Target, a eukaryotic Costars family protein: MNVEEEVGRLKEEIRRLGQQQQDGSCKVKFGVLFNDDRCANIFEALVGTLRAAKKRKVVTYDGELLLQGVHDNVEITLLPSAAAPA

Starting minibinder: SEARRRELLRELEEYLAAYIFTSAAREELLREIEADPNASPARRRYRERHARFARKNMRYFRREIEEILAELAQ

Co-folded model of the target and the binder:
């Protein structure tokens, strides 16, 4: 699965597991993603997929390499447009 | 370039730290699995899932480290 496909799947999973906000964004904790059995089977390297998505401005979160047991409560925000700024 | 080399060394440090931490976390989970034979099925699945997740992350971090080292060697 290429990085674009992984980022697309990540968006779907964040929408499934997260909470939609009034501004159109969707929020989910890192721990919720990696505890989910479906996500565990989809992503070979969830941390890498999250970094790629952040770089593409599809998501935002504090930090870079999220570590299980440390960053479980870090909130990942799926941006409303999921589009790169101009 | 010198700027690129500094960036690679900074990234290398980050991935090495992530690898070492994740390896220790995985070893702890494996020890907990072995040490707690009376764990509930839910707790056992939780520990096994987290150990598997850690192994996947270690594979990713190792790959990134190898790529950085290869570029630094050029």
């Amino acid at each position: 699965m290429n990085v674009e496909e992984e980022v697309g799947r990540l968006k779907e999973e964040i929408r499934r597991l997260g909470q939609q906000q009034q501004d159109g964004s969707c929020k989910v904790k890192f721990g919720v993603l990696f505890n989910d059995d479906r996500c565990a089977n989809i992503f070979e390297a969830l941390v890498g997929t999250l970094r790629a998505a952040k770089k593409r401005k599809v998501v935002t979160y504090d930090g870079e390499l999220l570590l299980q047991g440390v960053h479980d409560n870090v909130e990942i925000t799926l941006l409303p447009s999921a589009a790169a700024p101009a | 370039s010198e700027a690129r080399r500094r960036e690679l060394l900074r990234e290398l440090e980050e991935y090495l730290a992530a690898y070492i931490f994740t390896s220790a976390a995985r070893e702890e989970l494996l020890r907990e699995i072995e040490a707690d034979p009376n764990a509930s099925p839910a707790r056992r699945r939780y520990r096994e899932r987290h150990a598997r997740f850690a192994r996947k992350n270690m594979r990713y971090f190792r790959r990134e480290i190898e790529e950085i080292l290869a570029e630094l060697a050029q």

All structures and binding outcomes described here were computed rather than measured.

## Tyr15 to Glu

Mutating binder Tyr15 to Glu greatly weakened predicted binding. On helix 1, the tyrosine had hydrogen-bonded to target Arg51 and rested against Leu65, whereas the variant could not be placed reliably on the target. A carboxylate may be poorly suited beside that leucine. The starting design remained the parent sequence.

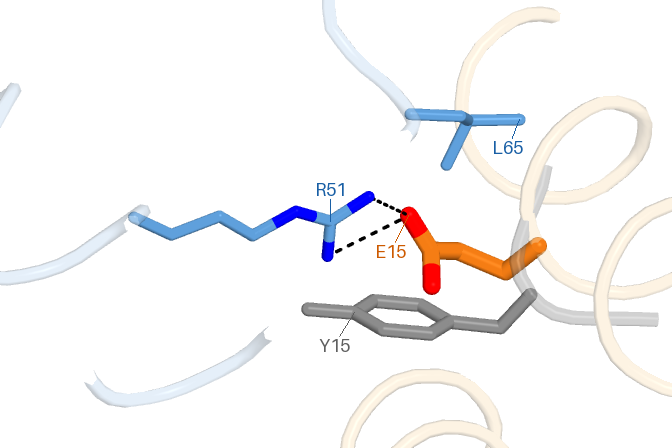
Binder Tyr15 (gray) to Glu (orange), with target Arg51 and Leu65 in blue. Throughout, dashed lines are the polar contacts of just the one model drawn; a bond that most other predictions lack is treated as absent in the text.

## Ala54 to Gly

Changing binder Ala54 to Gly moved predicted binding essentially nowhere. This helix 2 position lost its backbone hydrogen bond to target Gln68. Binder Phe53 traded target Leu46 and Gln68 for Ala40, while binder His50 and Tyr60 gained packing against target Gln68 and Val47, respectively. These shifts may have offset one another, and the mutation was not kept.

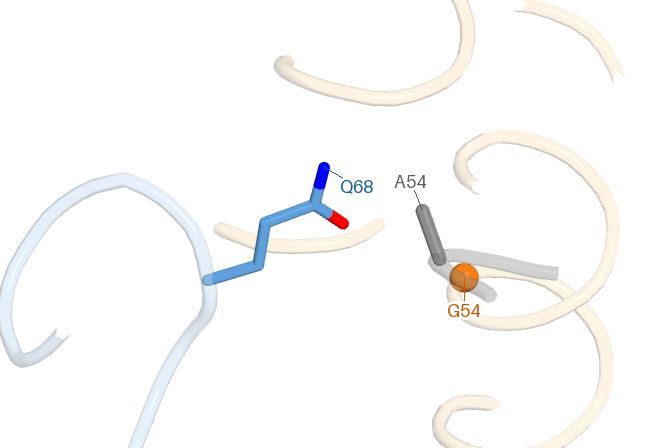
Ala54 to Gly, with target Gln68.

## Phe21 to Asn

The Phe21 to Asn variant looked like a worse binder than the parent sequence in the prediction. The helix 1 ring had covered target Leu67 and Val70, but asparagine reached only Leu67. A small amide probably suited this nonpolar loop surface less well, and Phe21 was retained.

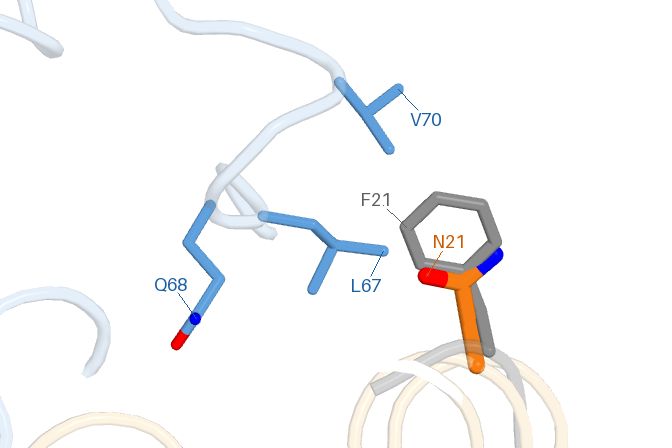
Phe21 to Asn, with target Leu67, Gln68 and Val70.

## Tyr60 to Trp

The predicted effect of binder Tyr60 to Trp was detrimental. Both rings reached from helix 2 to target Ala45 and Gly48, so the contacts did not explain the loss. The larger indole may have fitted less comfortably, and it was not adopted.

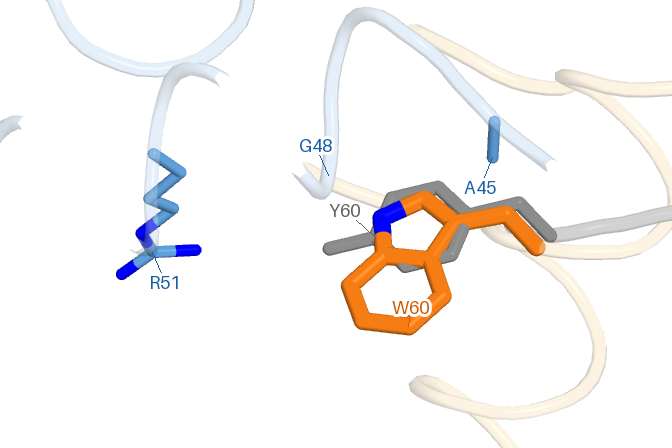
Tyr60 to Trp, with target Ala45, Gly48 and Arg51.

## Thr22 to Leu

For binder Thr22 to Leu, the predicted outcome was a large loss of affinity. The helix 1 threonine had only grazed target Leu67, yet the variant had no dependable binding mode. There may have been too little room for a longer side chain, and Thr22 stayed.

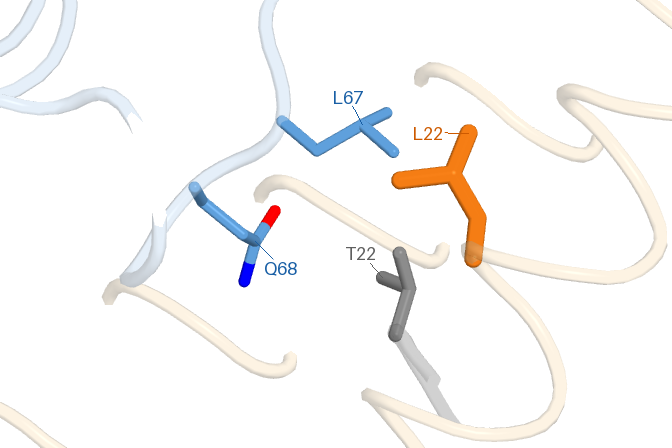
Thr22 to Leu, with target Leu67 and Gln68.

## Glu14 to Met

The binder was altered by Glu14 to Met, and its predicted grip tightened greatly. On helix 1, glutamate had merely brushed target Leu65, while methionine packed against both Glu64 and Leu65. Binder Arg10 gained a salt bridge to target Glu64, although binder Glu7 and Glu11 also came near that like charge. A flexible, nonpolar side chain plausibly covered the leucine better and eased repulsion from the acidic loop residue. This variant became the parent sequence.

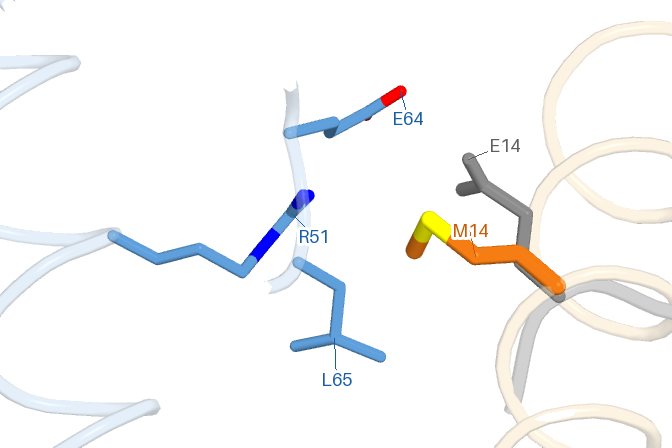
Glu14 to Met, with target Arg51, Glu64 and Leu65.

## Asn57 to Asp

Mutating binder Asn57 to Asp weakened predicted binding and was not carried forward. Both residues made only marginal contact from helix 2 with target Val47 and Gln68, but binder Phe53 exchanged target Phe30 for Ala40. Because the two side chains are similar in shape, the likely cost was an unpaired charge near the interface.

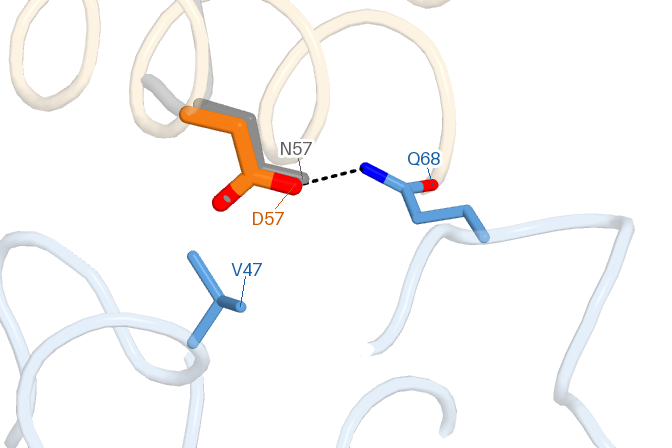
Asn57 to Asp, with target Val47 and Gln68.

## Ala25 to Leu

Changing binder Ala25 to Leu pushed predicted binding upward. Alanine had made no consistent contact, whereas leucine extended from helix 1 to lie against target Gln68. Its extra length probably buried part of that loop residue. The variant, carrying Met14 and Leu25, became the parent sequence.

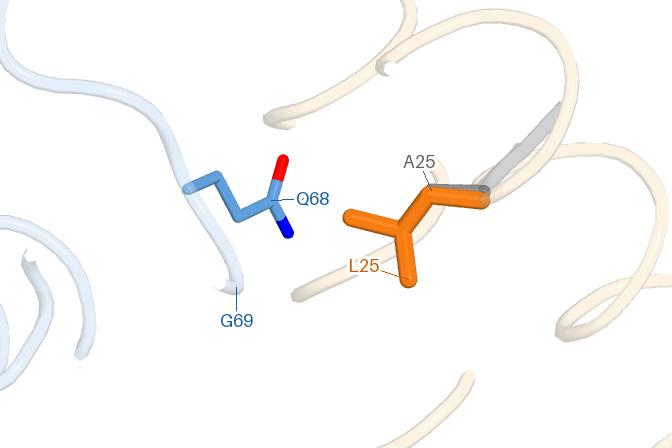
Ala25 to Leu, with target Gln68 and Gly69.

## Phe61 to Tyr

As modelled, the Phe61 to Tyr variant looked neither better nor worse than the parent sequence. The helix 2 ring kept its contact with target Leu65 but lost Leu67, suggesting that the latter contact was dispensable here. The parent sequence was unchanged.

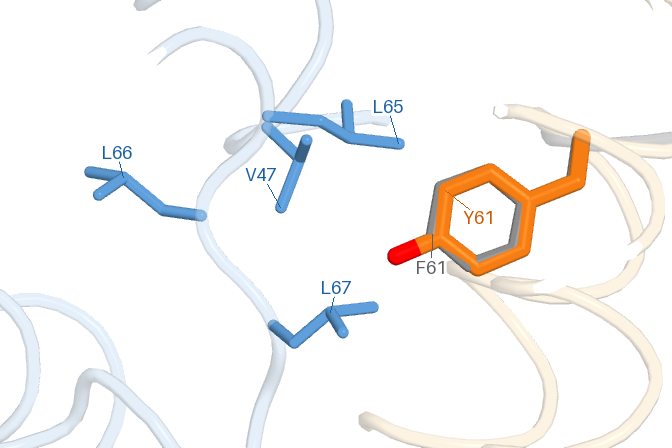
Phe61 to Tyr, with target Val47, Leu65, Leu66 and Leu67.

## Tyr60 to His

The computed effect of binder Tyr60 to His was neutral. Histidine gave up target Val47 but still lay against Ala45 and Gly48. A smaller ring apparently sufficed to cover these small residues, though the mutation was not kept.

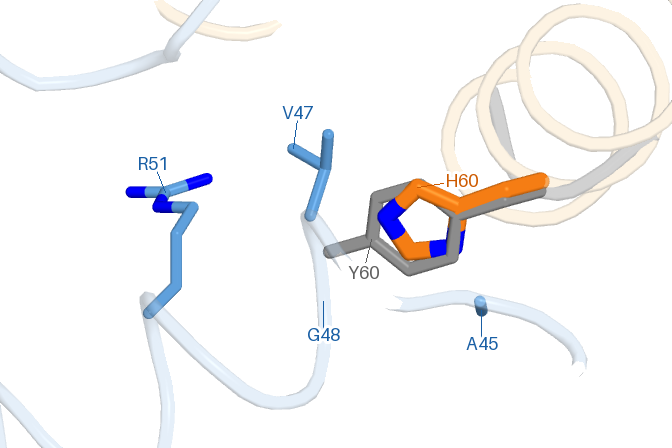
Tyr60 to His, with target Ala45, Val47, Gly48 and Arg51.

## Arg49 to Ile

For binder Arg49 to Ile, the prediction was a large loss of affinity. From helix 2, arginine had formed a salt bridge with target Asp37 and a hydrogen bond to the Asn35 backbone. Isoleucine touched both residues but could supply neither polar interaction, which probably accounted for the loss. New hydrogen bonds from binder Arg52 to target Asn41 and from binder Lys56 to the target Phe43 backbone did not compensate. Arg49 was retained.

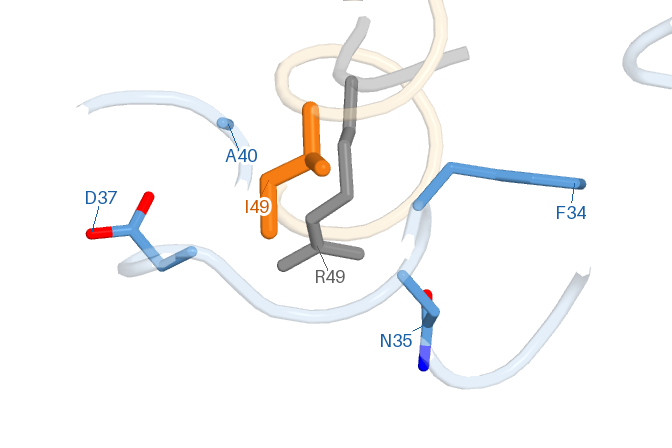
Arg49 to Ile, with target Phe34, Asn35, Asp37 and Ala40.

## Ala18 to Leu

Altering the binder by Ala18 to Leu loosened its predicted grip sharply. The helix 1 alanine had scarcely met target Leu65 and Leu67, and leucine packed against both. However, binder Phe61 left those residues for target Val47, and binder Arg49 lost its hydrogen bond to target Asn35. The added bulk seemed to displace existing contacts, and the variant was set aside.

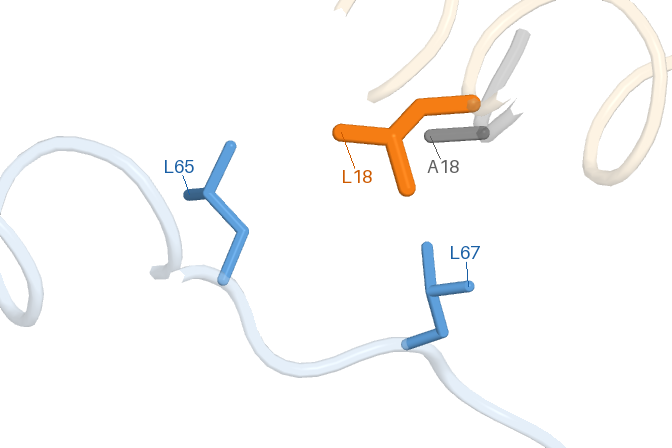
Ala18 to Leu, with target Leu65 and Leu67.

## Asn57 to Asp alongside Leu25

With Leu25 now in the parent sequence, binder Asn57 to Asp greatly weakened predicted binding. Contact with target Val47 and Gln68 stayed faint. Binder Phe53 again lost target Phe30, while binder Ala18 gained target Leu67. An unfavorable charge remained a plausible cause, although the contacts did not explain the larger penalty. The mutation was again dropped.

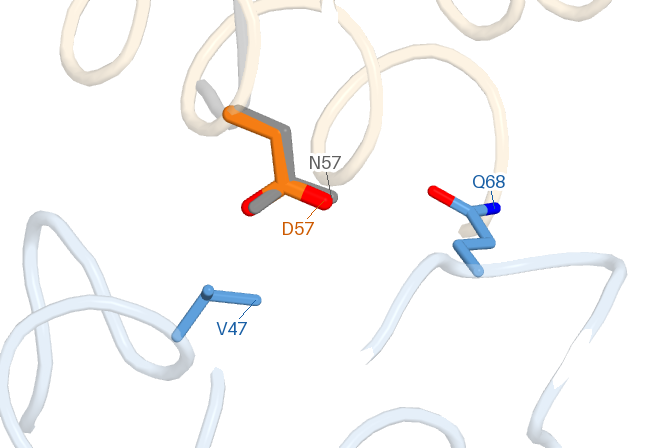
Asn57 to Asp, with target Val47 and Gln68.

## Leu25 to Gly

Changing binder Leu25 to Gly pushed predicted binding downward. Packing against target Gln68 disappeared, consistent with that contact being useful, and glycine may also have destabilized helix 1. Leu25 stayed in the parent sequence.

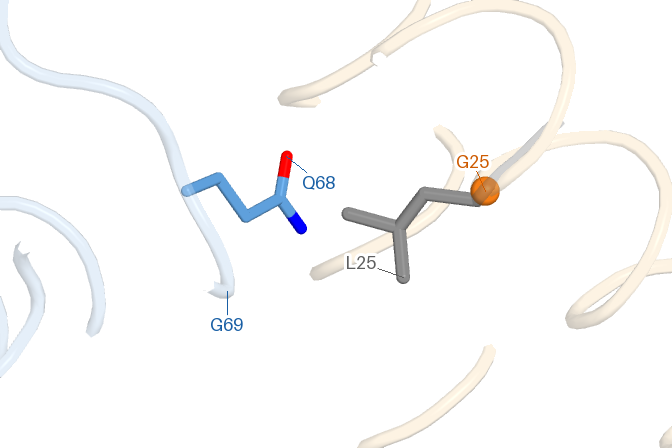
Leu25 to Gly, with target Gln68 and Gly69.

## Met14 to Trp

The Met14 to Trp variant was predicted to be a much worse binder than the parent sequence. Methionine had rested against target Glu64 and Leu65. Tryptophan contacted Val47, Arg51 and Leu65 and hydrogen-bonded to the Glu64 backbone, but the binder shifted position. Binder Glu7 and Glu11 gained salt bridges to target Lys55, while binder Tyr15 lost target Arg51 and Leu65. The rigid indole probably forced a poorer overall fit despite its new contacts, and Met14 was retained.

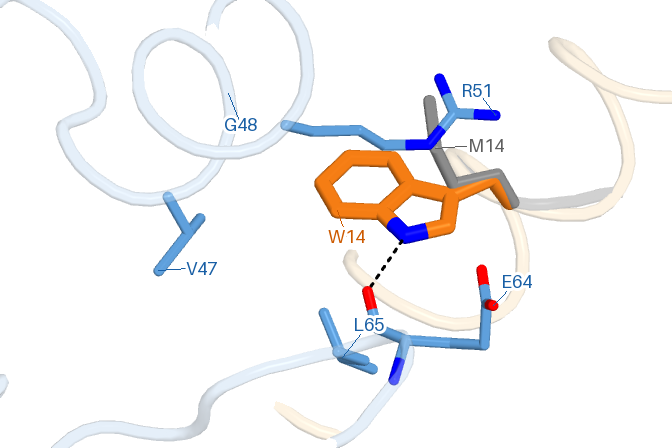
Met14 to Trp, with the old binder laid onto the new pose beside target Val47, Arg51, Glu64 and Leu65.

## Phe61 to His

The effect of binder Phe61 to His on predicted binding was neutral. Phenylalanine had packed against target Leu65 and Leu67, whereas histidine only skimmed Leu65. As with tyrosine, the result suggested that this packing contributed little. The mutation was not adopted.

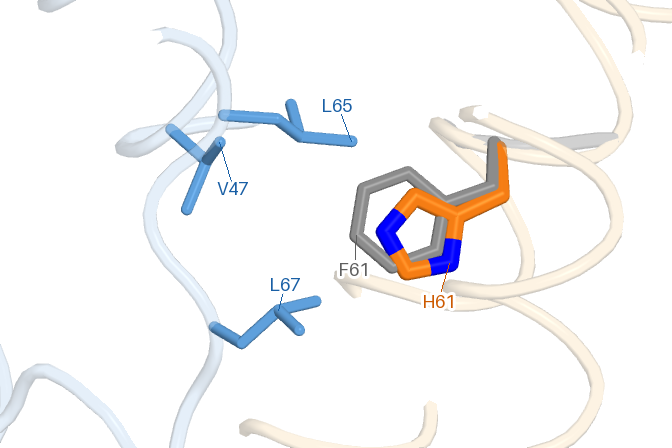
Phe61 to His, with target Val47, Leu65 and Leu67.

## Tyr15 to Ile

For binder Tyr15 to Ile, the predicted outcome was no appreciable change in affinity. Isoleucine lost target Leu65 and kept only a glancing contact with Arg51, which now hydrogen-bonded to binder Tyr60 and may thus have been compensated. The earlier glutamate penalty therefore more likely reflected charge than loss of the ring, though the parent sequences differed. Tyr15 was kept.

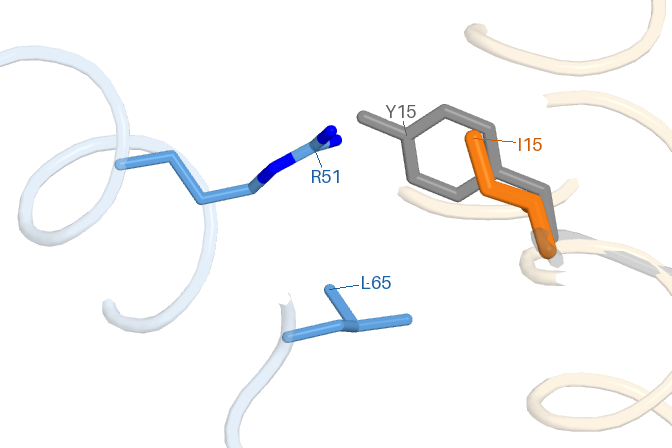
Tyr15 to Ile, with target Arg51 and Leu65.

## Asn57 to Leu

The binder was altered by Asn57 to Leu, and its modelled grip loosened greatly. Unlike asparagine, leucine packed against target Val47, as did binder Phe61, but binder Phe53 lost target Phe30 and Leu46. The bulkier residue may have pried Phe53 from its hydrophobic site. The variant was discarded.

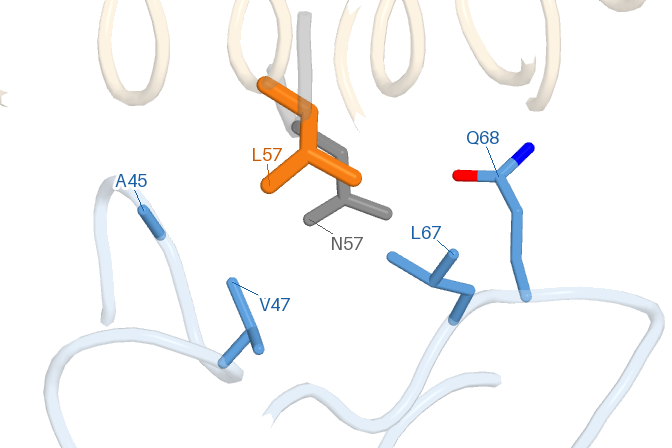
Asn57 to Leu, with target Ala45, Val47, Leu67 and Gln68.

## The design and the target's preferences

The best design combined Glu14 to Met with Ala25 to Leu and was predicted to bind far better than the starting design.

Final sequence: SEARRRELLRELEMYLAAYIFTSALREELLREIEADPNASPARRRYRERHARFARKNMRYFRREIEEILAELAQ

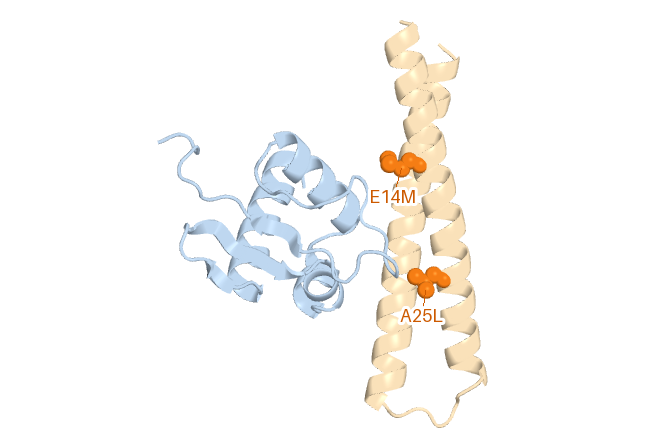
The final complex, with the target pale blue, the binder pale orange, and Met14 and Leu25 as orange spheres.

On binder helix 1, the predictions favored nonpolar side chains along the target loop from Glu64 to Val70: flexible Met14 against Glu64 and Leu65, Phe21 against Val70, and Leu25 against Gln68. On helix 2, they favored a positive Arg49 paired with target Asp37 and a small, neutral Asn57. Binder Phe53 sat among target Phe30, Phe34 and Leu46, with binder His50, Lys56 and Arg59 adding polar contacts, although none of these was mutated.

Binder position 60 accepted tyrosine or histidine, position 61 either of those or phenylalanine, and position 15 tyrosine or isoleucine. The predictions disfavored acidic residues at binder positions 14, 15 and 57, tryptophan at 14 and 60, and leucine at 18, 22 and 57. Added bulk appeared useful only where it reached new target surface without displacing existing contacts.